Editing a nanobody against a Pleurodeles waltl protein

The target is the reverse transcriptase zinc-binding domain-containing protein from Pleurodeles waltl.

Target sequence: MYSLGLRKDAICVRCLAPEASFLHLAWECADVYAFWVAVFNTISEMVEIEIPATPRIALLGCVEDIRATHRRLVGILLLLAKRRVAMCGGGTRVLRHSEWLRDAAFCHDLPIVFWNLMPEGSRPKDIWTPLNNFLAAQDE

Starting nanobody, numbered sequentially rather than by an antibody scheme: QVQLVESGGGLVQAGGSLRLSCAASGFKRRIYVMAWYRQAPGKEREWVAAIDYRTGETKYADSVKGRFTISRDNAKNTVYLQMNSLKPEDTAVYYCYVATFRDYWGQGTQVTVSA

This is the structural model for those sequences.
């Protein structure tokens, strides 16, 4: 369930377009287009699979066609992206994918401290390897 | 080193045309999107047009649709903004934006449209 500021056919709070639907606010709005392009390109590079940029995948989490080993990670990354879109209200700030990546890195760091304290035989599978490899490769 | 070199701004009469260029160089990582934003005096920066480097798909702000065209030279990591039928309200500093895993902004180029 989202709370992306749903309103009945109101003016878009970001681009001021009339008759903004939920789909407009979350996906079609010109102000979120570059963000979503960057998100899908980043995820596709990270998991080394071309993931089509569609509202079904981005907003509804329809990731069943993605390889099972990556579904949880991709789902978390898309949830964090949706959160950024939802929280970008009222203002005219540029929605930046670099902030989304920071969220992902922070989200990973907290669970990894917890996992490292557990016996190796009882740890959940590490879903974060593609993110870690991607971030390490960007060190310059 | 990463460089964004913007060019093509200037003064033009209403109804005229300008073509902006943004040449991106020194990027070691894949470019995901290139875009143009603009900022008029006393206003917030607003999105104008973007091109998805993976697919070639383009998208435009409603205020410029039909008048502006974004395009790219795939070999040179250069994006263009062809601005036709310019209006005084198009007067702004135009910024090139490039997204890789990081955000990069150009220094801006002034476009002034006189009545």
């Amino acid at each position: 369930m989202y709370s992306l500021g749903l309103r009945k056919d109101a003016i878009c709070v970001r681009c001021l377009a009339p008759e903004a639907s939920f789909l407009h606010l979350a996906w079609e709005c010109a102000d979120v287009y570059a963000f979503w392009v960057a998100v899908f390109n980043t995820i596709s590079e990270m998991v080394e699979i071309e993931i089509p940029a569609t509202p079904r995948i981005a907003l509804l989490g329809c990731v069943e066609d993605i390889r099972a080993t990556h579904r949880r990670l991709v789902g978390i990354l898309l949830l964090l992206a949706k959160r950024r879109v939802a929280m970008c209200g009222g203002g005219t700030r540029v929605l930046r994918h670099s902030e989304w990546l920071r969220d992902a890195a922070f989200c990973h760091d907290l669970p990894i401290v917890f996992w490292n304290l557990m016996p190796e035989g009882s740890r959940p599978k590490d879903i974060w390897t593609p993110l870690n490899n991607f971030l390490a490769a960007q060190d310059e | 080193q990463v460089q964004l070199v913007e060019s093509g701004g200037g003064l033009v009469q209403a109804g005229g045309s300008l073509r902006l260029s943004c040449a991106a160089s020194g990027f070691k990582r894949r470019i995901y999107v290139m875009a143009w934003y603009r900022q008029a005096p006393g206003k917030e920066r607003e999105w104008v047009a973007a091109i998805d480097y993976r697919t070639g798909e383009t998208k435009y702000a409603d205020s410029v649709k039909g008048r502006f065209t974004i395009s790219r030279d795939n070999a040179k990591n250069t994006v263009y903004l062809q601005m036709n039928s310019l209006k005084p309200e198009d007067t702004a500093v135009y910024y090139c934006y490039v997204a890789t895993f990081r955000d990069y902004w150009g220094q801006g180029t002034q476009v002034t449209v006189s009545a």

All structures and binding outcomes here are computed predictions, not measurements.

Round 1 makes two edits to the starting nanobody, our reference: D to Q at position 52 and F to L at position 101. Binder D52 touches target V37 and hydrogen-bonds to N41, while binder F101 rests against target F134 and Q138. As for binding, the prediction is a far looser hold, so the reference stays. The variant cannot be placed reliably on the target, and neither edit can be blamed alone.

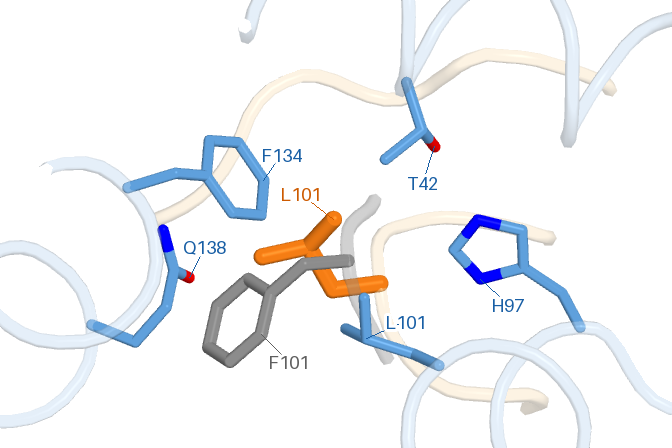
F to L at position 101 near target H97, L101, F134 and Q138, with the old side chain gray, the new one orange and target residues blue. Dashes in these pictures mark polar contacts in a single prediction; the text goes by what most predictions agree on, which may be fewer bonds.

Round 2 tries V to A at position 33, in CDR1, where the valine lies against A34 and V37 of a target helix. The edit appears to impair predicted binding severely and is dropped. No dependable complex emerges, but alanine is probably too small to cover this hydrophobic patch.

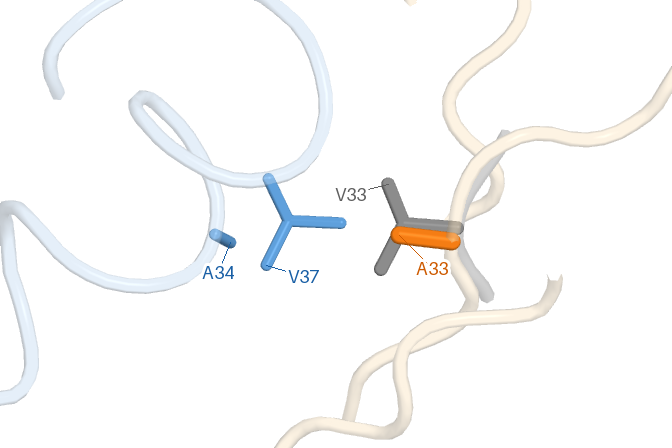
V to A at position 33, beside target A34 and V37.

Round 3 pairs A to G at position 99 with F to L at position 101, both in CDR3. The alanine grazes target A38 and H97, and the phenylalanine meets target F134 and Q138. One would expect this variant to bind more weakly than the reference, which stays. Its placement is uncertain. Losing the aromatic ring is a plausible cause shared with round 1, though glycine may also loosen the loop.

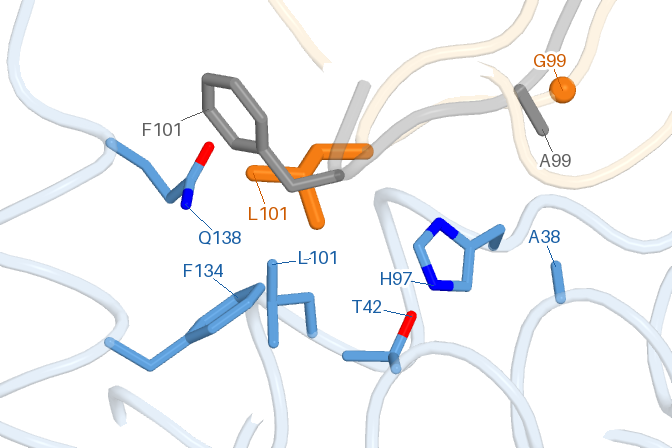
A to G at position 99 and F to L at position 101, near target A38, H97, F134 and Q138.

Round 4 changes K to R at position 28, where the CDR1 lysine only brushes target E140. Here the modelled binding is about as tight as before, and the edit is not kept. Arginine likewise just reaches E140, suggesting that either positive side chain serves at this marginal contact.

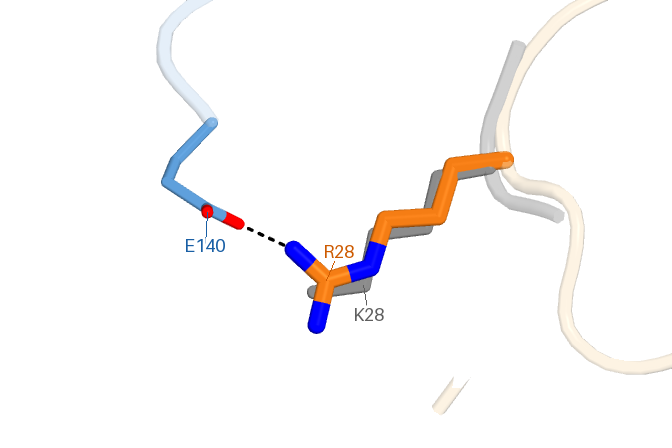
K to R at position 28, beside target E140.

Round 5 changes R to K at position 102, a CDR3 residue that hardly meets target H97. The edit appears to have essentially no effect on predicted binding, so the reference stands. Lysine keeps both the charge and the faint contact, which likely explains the tie.

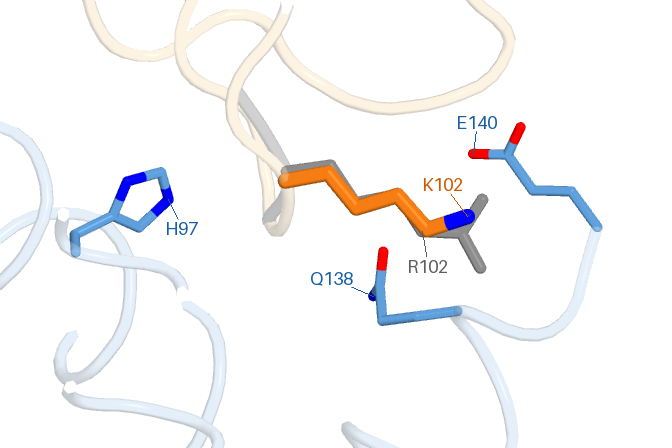
R to K at position 102, near target H97, Q138 and E140.

Round 6 combines V to A at position 33 with R to S at position 54. The valine covers target A34 and V37. The CDR2 arginine touches target N41, hydrogen-bonds to S44 and forms a salt bridge with E50. One would expect much weaker binding than the reference, and the pair is discarded. The new contacts are unresolved. Since the alanine alone is very damaging in round 2, this says little about the serine.

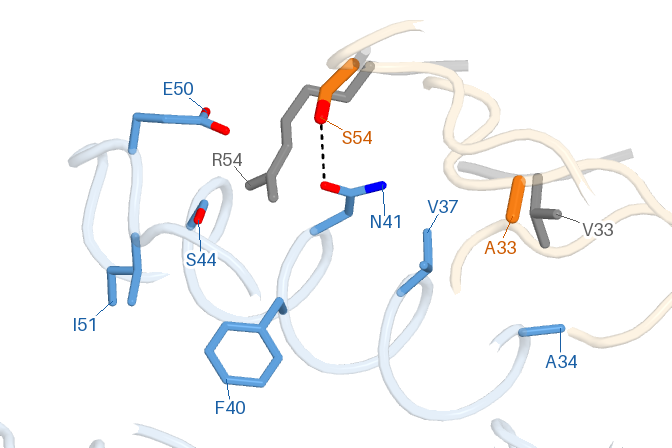
V to A at position 33 and R to S at position 54, near target A34, V37, N41, S44 and E50.

Round 7 tries Y to L at position 32. This CDR1 tyrosine spans target A38, N41, T42 and E45 and hydrogen-bonds to E45. For this edit, the computed binding is far looser, so tyrosine stays. There is no trustworthy structure to inspect, but leucine lacks both the broad ring and the hydroxyl that seem to suit this partly polar helix face.

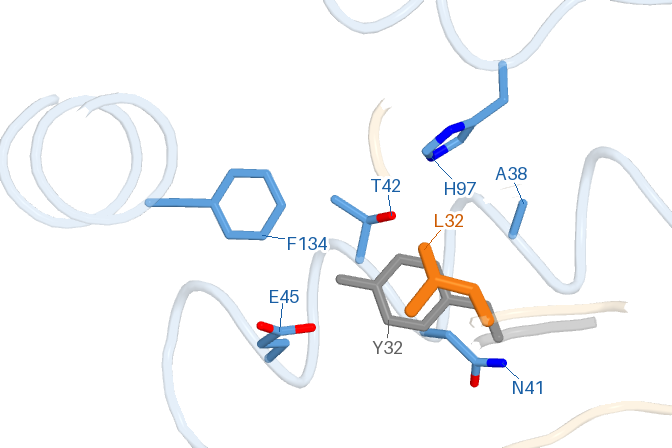
Y to L at position 32, near target A38, N41, T42 and E45.

Round 8 changes D to E at position 103, where the CDR3 aspartate leans on target R96 and hydrogen-bonds to H97 and S98. The edit appears to improve predicted binding, and the variant becomes the reference. Glutamate retains those contacts, packs against target H97 and adds hydrogen bonds to the backbone of H97 and S98. Its extra methylene probably carries the same negative charge closer to the start of a target helix, where free backbone NH groups welcome a carboxylate.

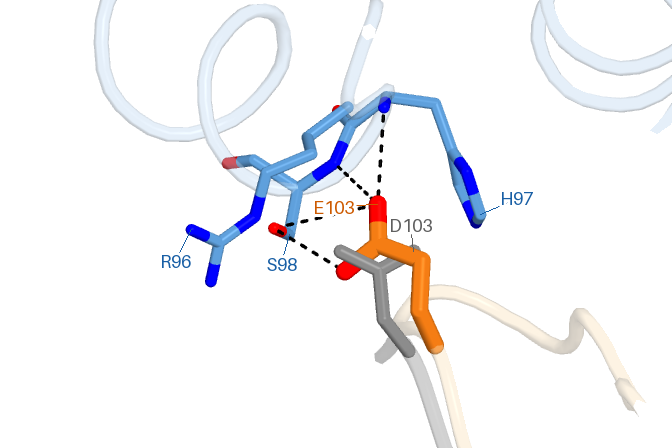
D to E at position 103, beside target R96, H97 and S98.

Round 9 tries A to I at position 99, where alanine now only skims target H97. One would expect the variant to bind about as tightly as the reference, which is retained. Isoleucine reaches target A34, A38 and H97, and binder R29 gains a hydrogen bond to the backbone of target A137. However, binder E103 loses its packing and a hydrogen bond with target H97, so gains and losses may cancel.

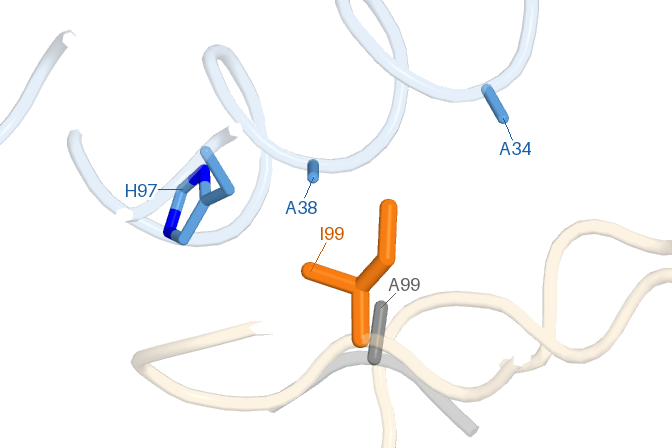
A to I at position 99, near target A34, A38 and H97.

Round 10 changes K to T at position 59, where the CDR2 lysine lies along target Y33. With threonine, the nanobody is predicted to bind far more loosely, and the edit is rejected. No reliable arrangement is found. A short, branched side chain presumably cannot replace lysine's long stem against the aromatic ring.

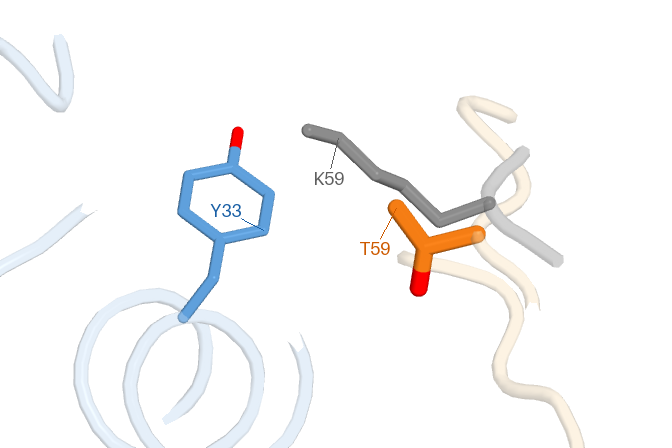
K to T at position 59, beside target Y33.

Round 11 tries Y to R at position 97, at the base of CDR3, where tyrosine makes only glancing contact with target H97. The edit appears to impair predicted binding greatly and is left behind. The variant has no well-defined placement, and so faint an original contact does not explain the loss. The tyrosine may instead support the nanobody's own loop.

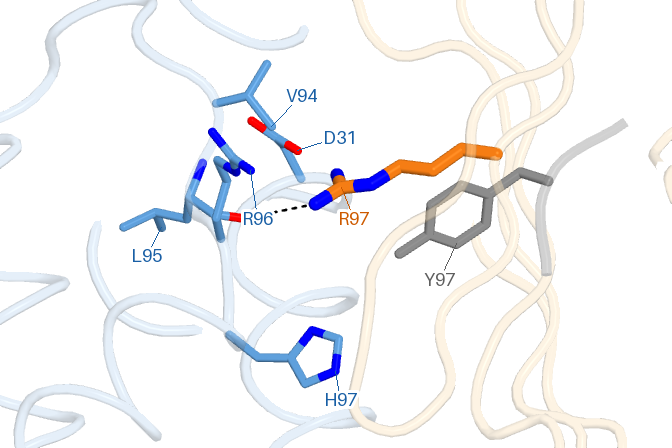
Y to R at position 97, near target D31, V94, L95, R96 and H97.

Round 12 changes T to S at position 100, a CDR3 residue whose backbone hydrogen-bonds to target H97. One would expect tighter binding than the reference, so S100 is carried forward with E103. Serine keeps the same bond, and the differences lie elsewhere. Binder R29 gains a hydrogen bond to the backbone of target F134, binder R30 meets target E45, and the backbone of binder Y32 bonds to target N41. Meanwhile, E103 gives up packing and a hydrogen bond with target H97. Removing a methyl group may let the nanobody settle with CDR1 closer in.

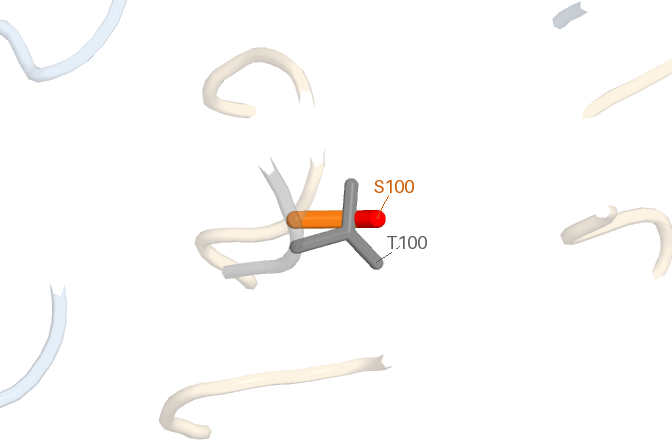
T to S at position 100, with no target residue near enough to be drawn.

Round 13 combines R to N at position 30 with A to I at position 99. The arginine rests on target E45, and the alanine scarcely reaches target A38. For this pair, the modelled binding is tighter, and both edits join the reference. Asparagine hydrogen-bonds to target E45, isoleucine contacts target A34, A38 and H97, and binder V33 now also meets A38. A new polar bond and fuller packing could both help. Isoleucine alone is neutral in round 9, but on a different reference, so the credit cannot be divided.

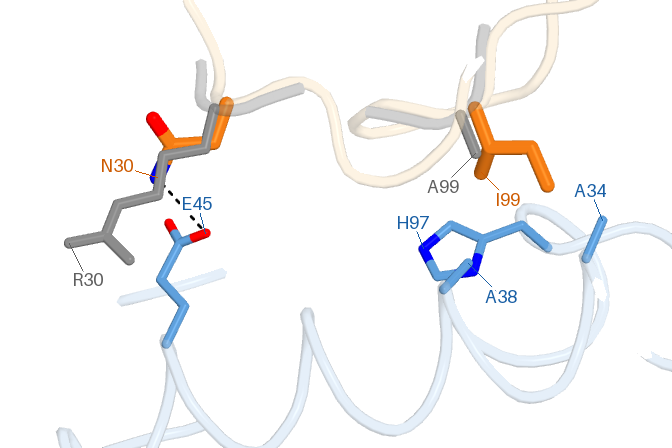
R to N at position 30 and A to I at position 99, near target A34, A38, E45 and H97.

Round 14 tries F to M at position 101, where the ring now sits among target L101, F134, L135 and Q138. The edit appears to leave predicted binding about unchanged, and phenylalanine stays. Methionine keeps only the F134 contact, while binder R29 gains a salt bridge with target E45 that may offset the lost packing. An aromatic ring therefore seems not to be essential.

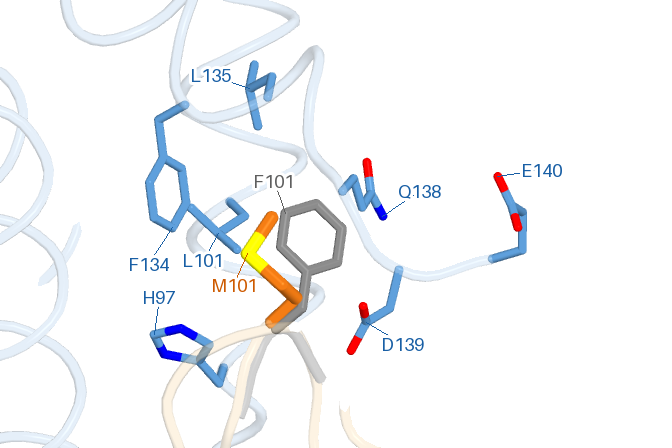
F to M at position 101, near target L101, F134, L135 and Q138.

Round 15 pairs R to K at position 29 with Y to N at position 97. The arginine lies against target F134, A137 and Q138 and hydrogen-bonds to the backbone of F134 and A137, while the tyrosine just grazes target L95. One would expect weaker binding than the reference, so neither edit is kept. Lysine retains only the A137 bond and Q138 contact, and asparagine has no lasting target contact. Binder E103 loses a hydrogen bond to target S98, although binder N30 adds packing with target E45 and the backbone of binder E57 bonds to target Y33. Lysine's more limited hydrogen bonding, the missing tyrosine, or both could be responsible.

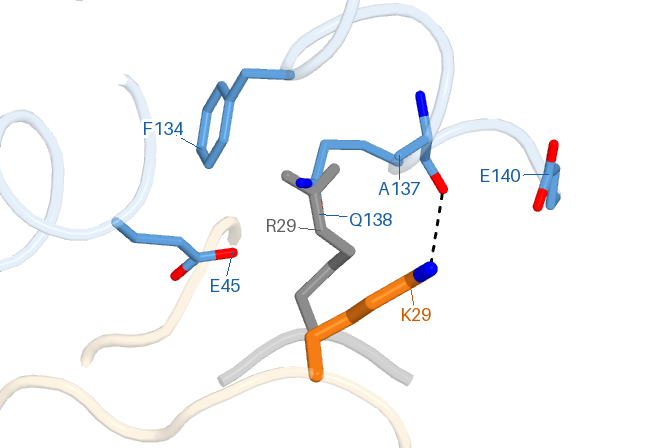
R to K at position 29, near target F134, A137 and Q138.

The best design overall comes from round 13 and carries R to N at position 30, A to I at position 99, T to S at position 100 and D to E at position 103. It is predicted to bind far better than the start, with moderate confidence in the modelled interface.

Final sequence: QVQLVESGGGLVQAGGSLRLSCAASGFKRNIYVMAWYRQAPGKEREWVAAIDYRTGETKYADSVKGRFTISRDNAKNTVYLQMNSLKPEDTAVYYCYVISFREYWGQGTQVTVSA

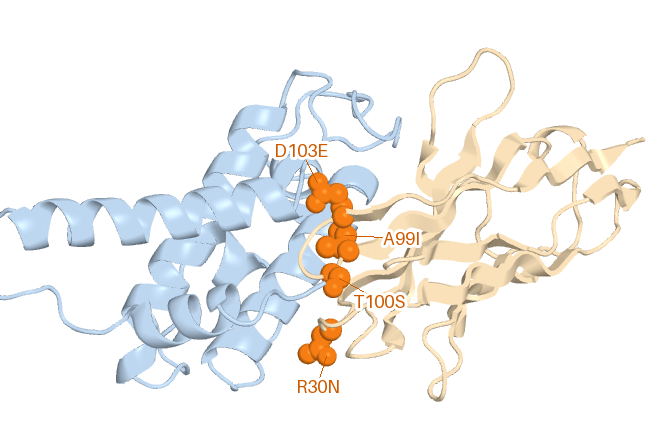
The whole final complex, with the target pale blue, the binder pale orange and side chains that differ from the start as orange spheres.

The predictions favor a binder that covers the target helix from Y33 to E45. On the binder, that means tyrosine at 32, a hydrophobic side chain of valine's size at 33 and a long lysine at 59. Binder D52 and R54 meet target N41, though neither is tested alone. Polar N30 and bulky I99 are favored as a pair.

Near target R96 to S98, the predictions prefer the longer acid, glutamate, at binder position 103 and a small serine at 100. Around target F134, they favor a large hydrophobic residue at binder position 101, either phenylalanine or methionine, and probably arginine at 29 to bond with the target backbone. They argue against alanine at 33, leucine at 32, threonine at 59 and replacing binder Y97 with arginine, while exchanging lysine and arginine at 28 or 102 offers no gain.